The surface that the binder covers on this response regulator receiver from Cupriavidus combines exposed strand residues with the flanking helices, offering hydrophobic side chains, open backbone groups and charged rims. The binder is a nanobody, numbered sequentially along its chain rather than by an antibody scheme.

Target: MSHRTQLHDLTVYILEHAGPIRTRQLRLLKAVTGMQVVGAGTDAEADLPVLEALRPDIVLVGLRTGQSLRHVRLLTVKLPESTLIVLSNSGSALMRKACLRAGGSYCFDKTLEVDKLRTALLEISGTAPRSSEP

Starting nanobody: QVQLVESGGGLVQAGGSLRLSCAASGSTFSDYHMGWYRQAPGKQRDFLAVILIDGSAFYADSVKGRFTISRDNAKNTAYLQMNSLKVEDTAVYYCAAQLSDRRRELYWGQGTQVTVSS

Folding the sequences together gives this model.
């Protein structure tokens, strides 16, 4: 057994109510080295106790059709050190600007911009600080 | 520096049950959130369940209703009770510990093999 397991992975929490989309997100994250999903749920408020306890590095915030940005603002306040990737049903410039203003670090259409999500995850994984120990 | 050792894996028939244990040493166990994960050959490690220091438990959808995570702070041990096992549950199972005060400090055990046969 190693004398200390160093944390090399970024931790990810997924919030997505739609099962098929959540399954796609899980599969996508499995393909990114350096990331570990530590939890999943459907609702930011319901999961706030575990989110605050685990303090994930990244939260995928899936928004329902017509859902306000209230949960993005909530997570910005409660998890100020987490990178919020907001996934909505709209890729409009207005939605993207609104998500970023609310505190999201990224904002993508959850079905039409899967490639952009993949690219962002790879960039975050490739630039994340890591402790290399012997 | 918490050290984790999983046990309780083995061969089990589909529909059967198995209880995994994760014994912790070298640190104050009650300060850690404890989690269970698994990794099948050629796949990345999947989250299954986490139990917080206050005893609250959270589960992946794929195992809700079939798996139960628990902890016994007096024995420095976390458990995963796995019921209604399926061939798809075949994997190496890992426990993990995350210090409740510290971000990114996640410690892993060495794993225990679970094989579910039809």

Initially, the nanobody's framework lies against target Q36, V38 and G39 and forms salt bridges with target R22 and K30. Its CDR loops meet target V50, A53, L54 and D57. Each mutant is compared with the reference, the best design so far. All structures and binding effects here are calculated, and only experiments could confirm them.

## Mutant 1: L106->Q

With L106->Q in CDR3, computed binding goes down. The leucine has no stable contact, whereas glutamine rests against target V38. However, binder R45 loses its backbone hydrogen bond to target Q36, and a polar amide may be a poor neighbor for valine.

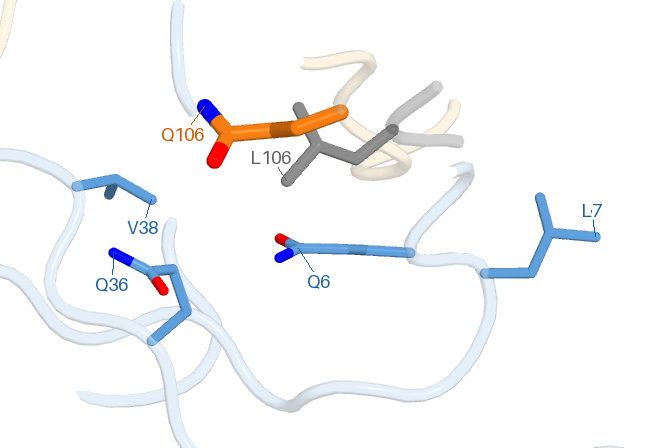
L106->Q near target Q36 and V38, with the old side chain gray, the new one orange and target residues blue. Throughout, dashed lines are the polar contacts of just the one model drawn; the text goes by what most predictions agree on, which may be fewer bonds.

## Mutant 2: L52->I

The CDR2 substitution L52->I comes out ahead in the prediction and becomes the reference. Both isomers pack against target V50 and A53, so the contacts do not explain the gain. Isoleucine's branch, closer to the backbone, may fit this hydrophobic patch more snugly.

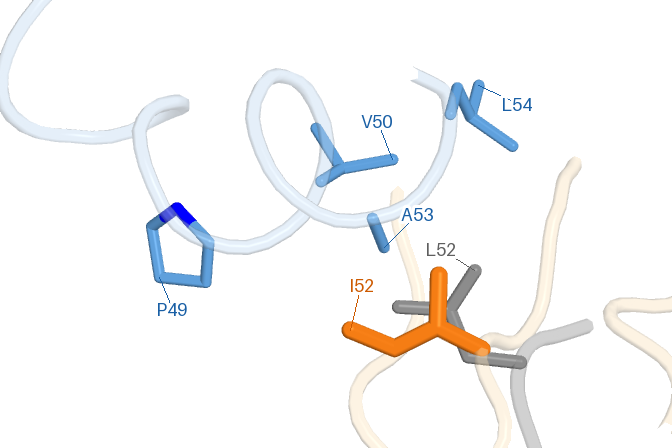
L52->I beside target V50, A53 and L54.

## Mutant 3: F58->N

F58->N, also in CDR2, is predicted to stabilize the complex and is carried forward. Phenylalanine only packs against target V50. Asparagine keeps that contact and adds hydrogen bonds to target Y13 and the A40 backbone, probably satisfying polar groups that the ring cannot.

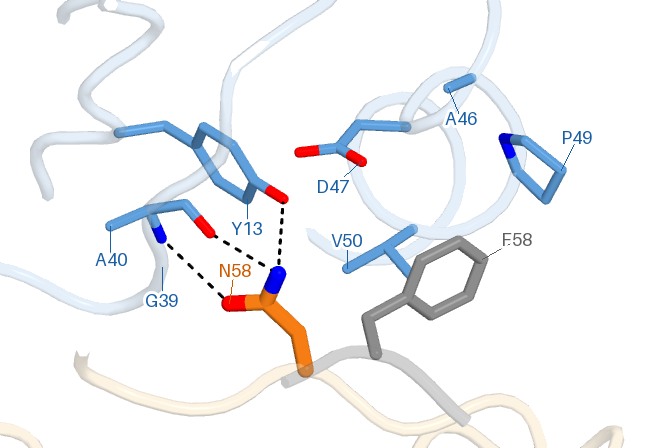
F58->N with target Y13, A40 and V50.

## Mutant 4: D101->G

Computed binding drops sharply with D101->G in CDR3, and no reliable pose emerges. In the reference, the backbone of D101 hydrogen-bonds to target R55. Glycine retains those backbone atoms, but its flexibility may keep the loop from holding them in place.

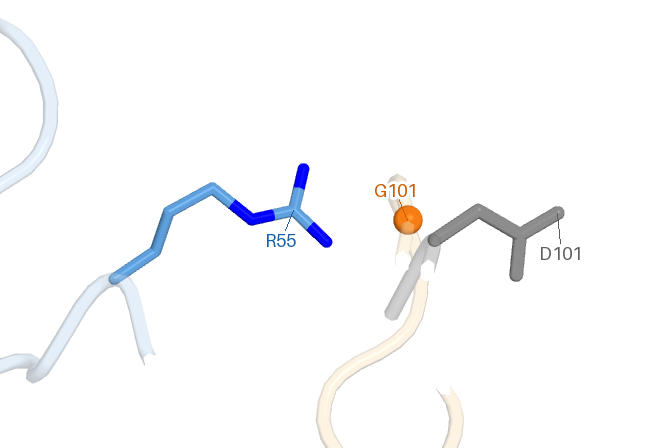
D101->G near target R55, overlaid on the reference pose.

## Mutant 5: L106->I

L106->I leaves predicted binding about the same, so leucine stays. Both side chains merely graze target T11, Q36 and V38, and contacts elsewhere are traded without net benefit. A similar branched hydrocarbon appears acceptable here.

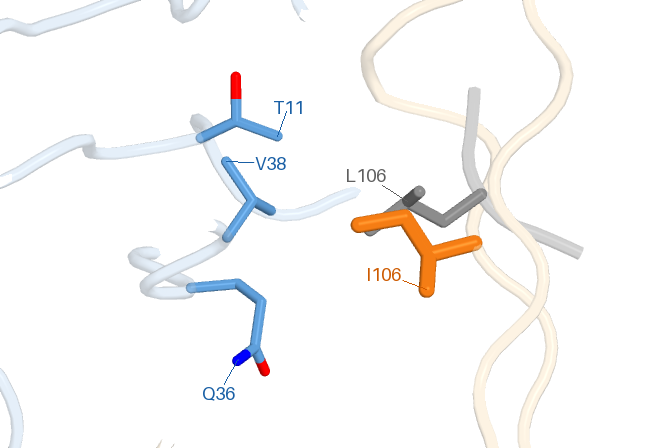
L106->I near target T11, Q36 and V38.

## Mutant 6: R102->L

R102->L in CDR3 is predicted to destabilize the complex severely. The arginine only brushes target R55, and the mutant cannot be placed with confidence, so direct contacts explain little. Arginine may support the loop's shape or complement nearby target E81.

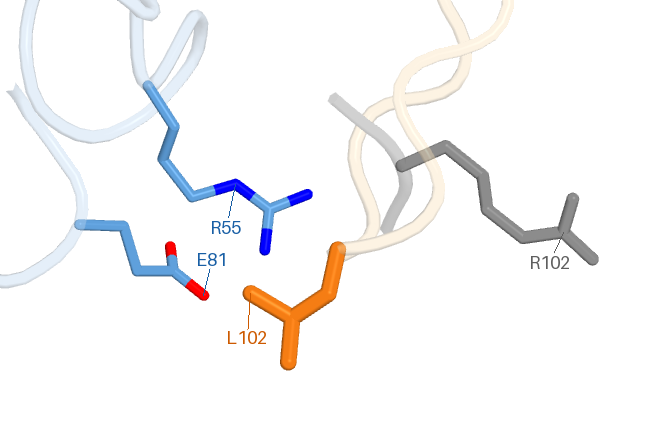
R102->L near target R55 and E81, overlaid on the reference pose.

## Mutant 7: L106->S

The L106->S mutant comes out far behind in the prediction. Serine gives up leucine's light contacts and just reaches target Q6. Despite new hydrogen bonds elsewhere, those from binder N58 to target A40 and binder D101 to target R55 disappear, suggesting that leucine helps position the loop.

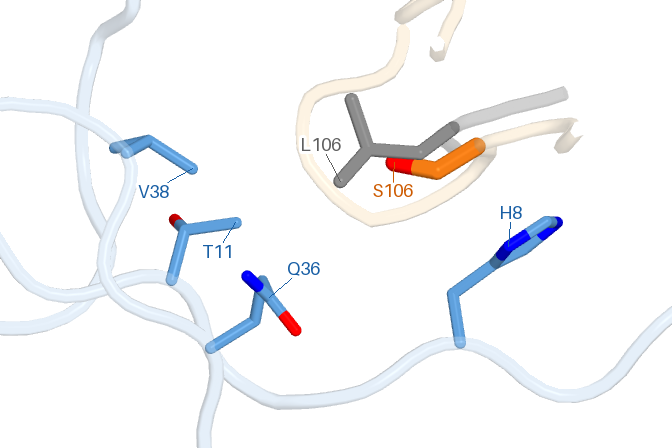
L106->S with target H8, T11, Q36 and V38.

## Mutant 8: N58->D

With N58->D, computed binding falls steeply, leaving no dependable pose. Aspartate matches asparagine in size but cannot donate a side-chain hydrogen bond. It may therefore fail to reproduce the bonding to target Y13 and A40, while bringing negative charge close to target D47.

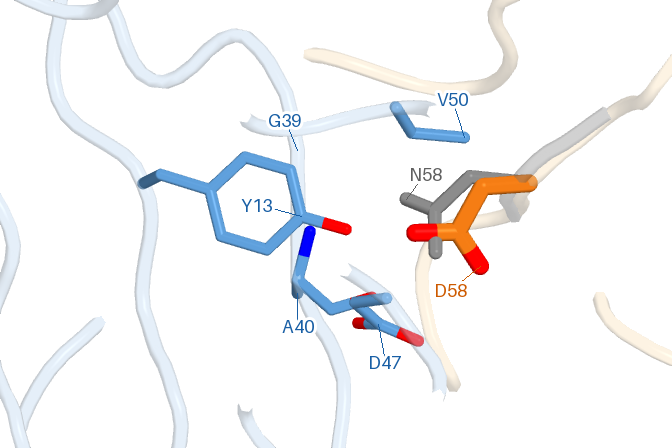
N58->D near target Y13, A40 and D47, overlaid on the reference pose.

## Mutant 9: L106->N

L106->N is predicted to destabilize the complex. Asparagine skims target Q6 and L7 instead of leucine's neighbors, and binder R104 and E105 lose their packing against target H8. Again, a polar replacement seems to unsettle CDR3.

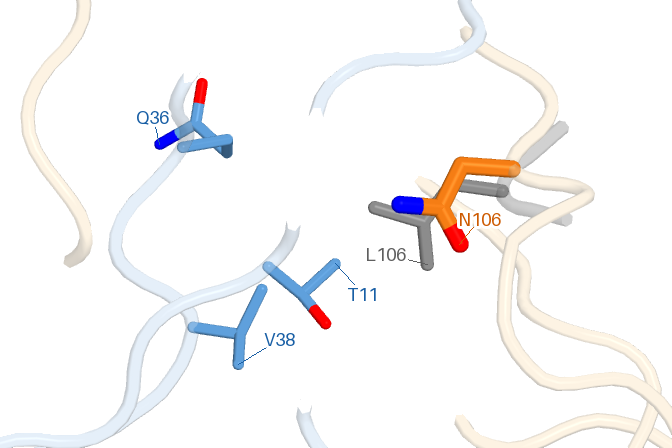
L106->N near target T11, Q36 and V38.

## Mutant 10: R104->Y

Substituting R104->Y in CDR3 sends computed binding far down. Tyrosine packs against target L10 and D57, but arginine's salt bridge to D57 is gone, as is the bond from binder D101 to target R55. The bulky ring may displace the loop, so lost charge need not be the cause.

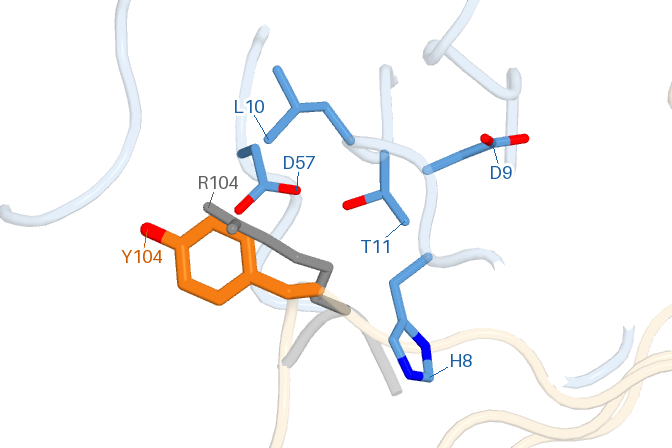
R104->Y with target H8, L10 and D57.

## Mutant 11: Q98->F

Q98->F in CDR3 comes out behind in the prediction. Glutamine hydrogen-bonds to the backbone of target L54, whereas phenylalanine packs against L54 and V38. The added hydrophobic contact apparently does not repay the loss of a partner for that backbone group.

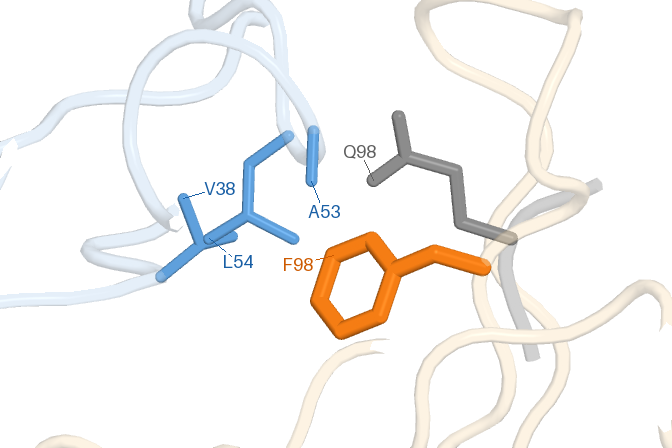
Q98->F beside target V38 and L54.

## Mutant 12: S56->K

Computed binding goes up with S56->K in CDR2, making this the new reference. Serine scarcely reaches target V50, while the longer lysine packs against target P49. No salt bridge appears, so the benefit plausibly comes from lysine's hydrocarbon stem covering the proline.

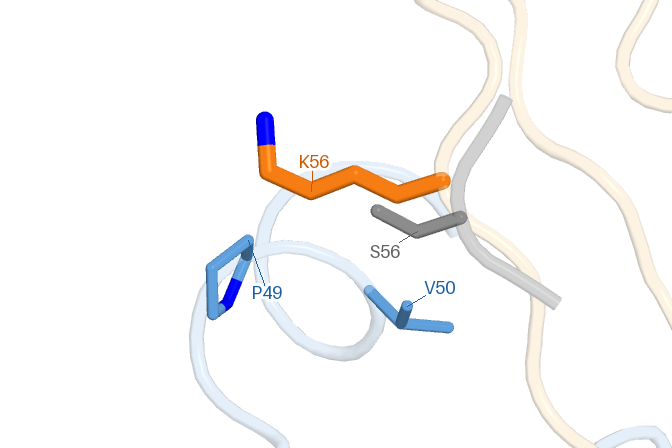
S56->K beside target P49 and V50.

## Mutant 13: S100->G

The prediction is essentially unchanged by S100->G in CDR3, which is not kept. Serine's faint contacts with target A53 and R55 vanish, while binder R102 gains a salt bridge to target E81. The serine side chain seems to contribute little.

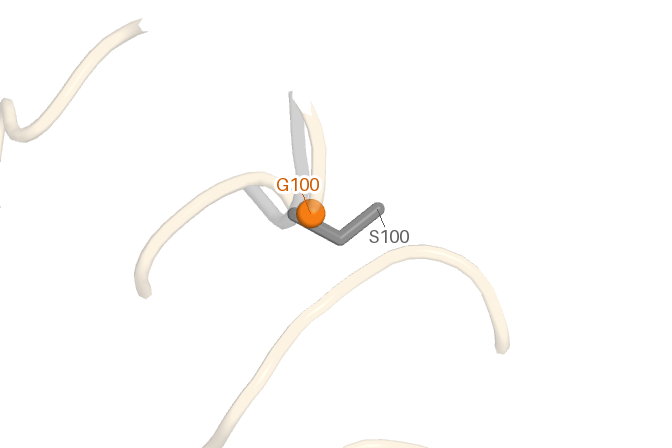
S100->G, with no target residue close enough to draw.

## Mutant 14: R104->K

R104->K comes out level with the reference in the prediction, and arginine remains. Lysine preserves the salt bridge to target D57, exchanging packing against target D9 and L10 for packing and a backbone hydrogen bond at target R55. The two arrangements appear equivalent.

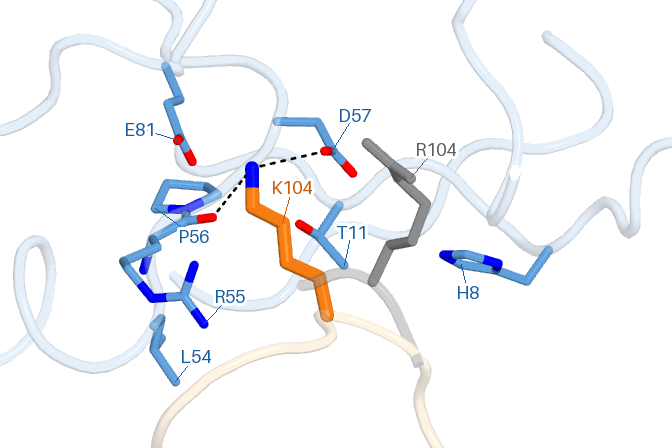
R104->K with target R55 and D57.

## Mutant 15: R104->S

Computed binding also holds steady with R104->S, which is not adopted. Serine replaces arginine's packing and salt bridge with a hydrogen bond to target D57. Positive charge thus looks dispensable here, which points toward the ring's bulk as tyrosine's problem.

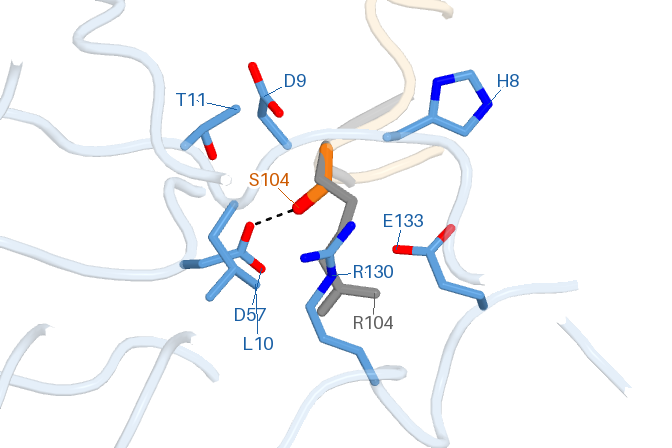
R104->S with target D9, L10 and D57.

## Mutant 16: L106->M

L106->M lowers computed binding. Methionine packs against target Q36 and V38, which leucine only grazes, so the contacts do not account for the decline. Hydrophobicity alone seems insufficient, and a branched shape may support the loop better than a flexible chain.

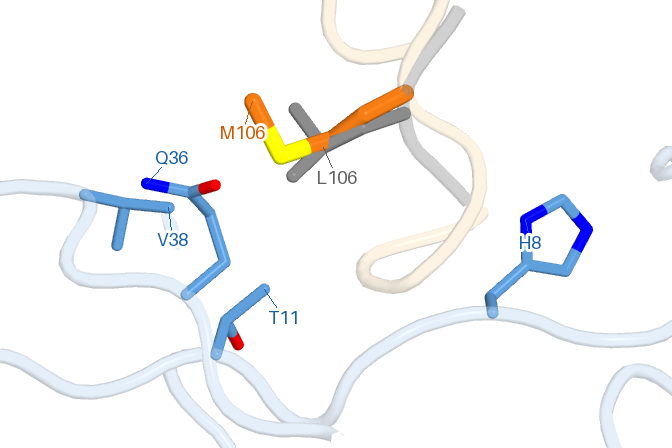
L106->M near target Q36 and V38.

## Mutant 17: Y107->F

Y107->F in CDR3 makes no appreciable difference to the prediction, and tyrosine is retained. Neither ring holds a lasting contact with the target, consistent with the hydroxyl having no role at the interface.

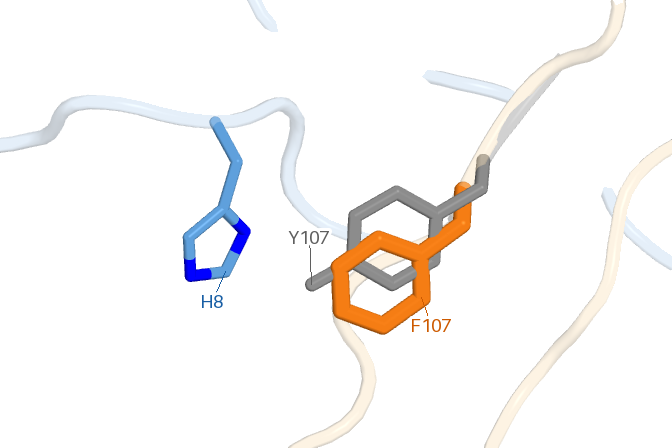
Y107->F near target H8.

## Mutant 18: S100->Y

With S100->Y, computed binding stays about where it is, and the reference stands. Tyrosine, like serine, makes only glancing contact with target A53 and R55. Since glycine is also tolerated, side-chain size seems to matter little here.

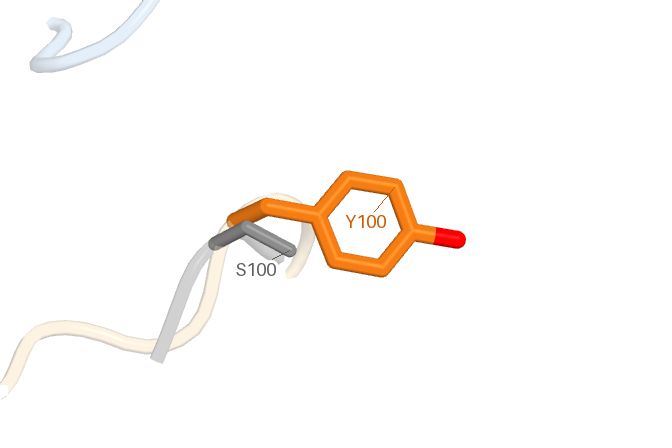
S100->Y, with no target residue near enough to show.

## What the target asks of a binder

The best design is mutant 12, which carries L52->I + F58->N + S56->K. It comes out far ahead of the start in the prediction, with a confidently modelled interface.

Final nanobody: QVQLVESGGGLVQAGGSLRLSCAASGSTFSDYHMGWYRQAPGKQRDFLAVIIIDGKANYADSVKGRFTISRDNAKNTAYLQMNSLKVEDTAVYYCAAQLSDRRRELYWGQGTQVTVSS

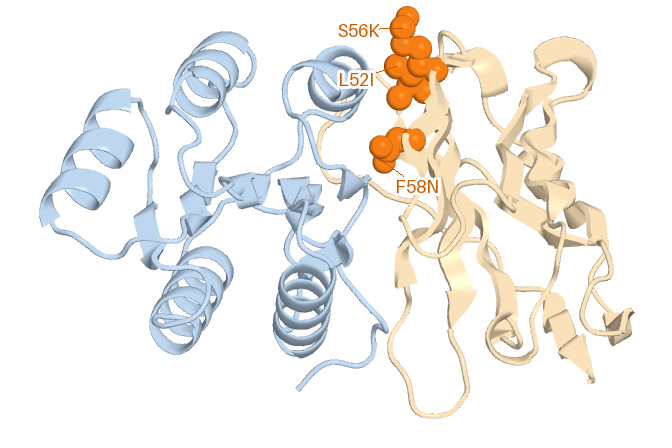
The final complex, with the target pale blue, the binder pale orange and side chains that differ from the start as orange spheres.

The predictions favor a CDR2 matched to the target's mixed chemistry: isoleucine at 52 against target V50, A53 and L54, lysine at 56 reaching target P49, and a neutral amide at 58 bonding to target Y13 and A40. Around it, binder H33 bonds to the target A53 backbone, F47 covers target V37 to G39, and D46 and D61 pair with target K30 and R22, although these positions are untested.

In CDR3, the predictions favor keeping Q98 for the target L54 backbone, retaining D101 and R102, and placing leucine or isoleucine at 106. Position 104 accepts arginine, lysine or serine facing target D57, while 100 and 107 tolerate the changes tried. The substitutions to avoid are aspartate at 58, aromatic rings at 98 and 104, glycine at 101, leucine at 102, and polar residues or methionine at 106, even where they add contacts.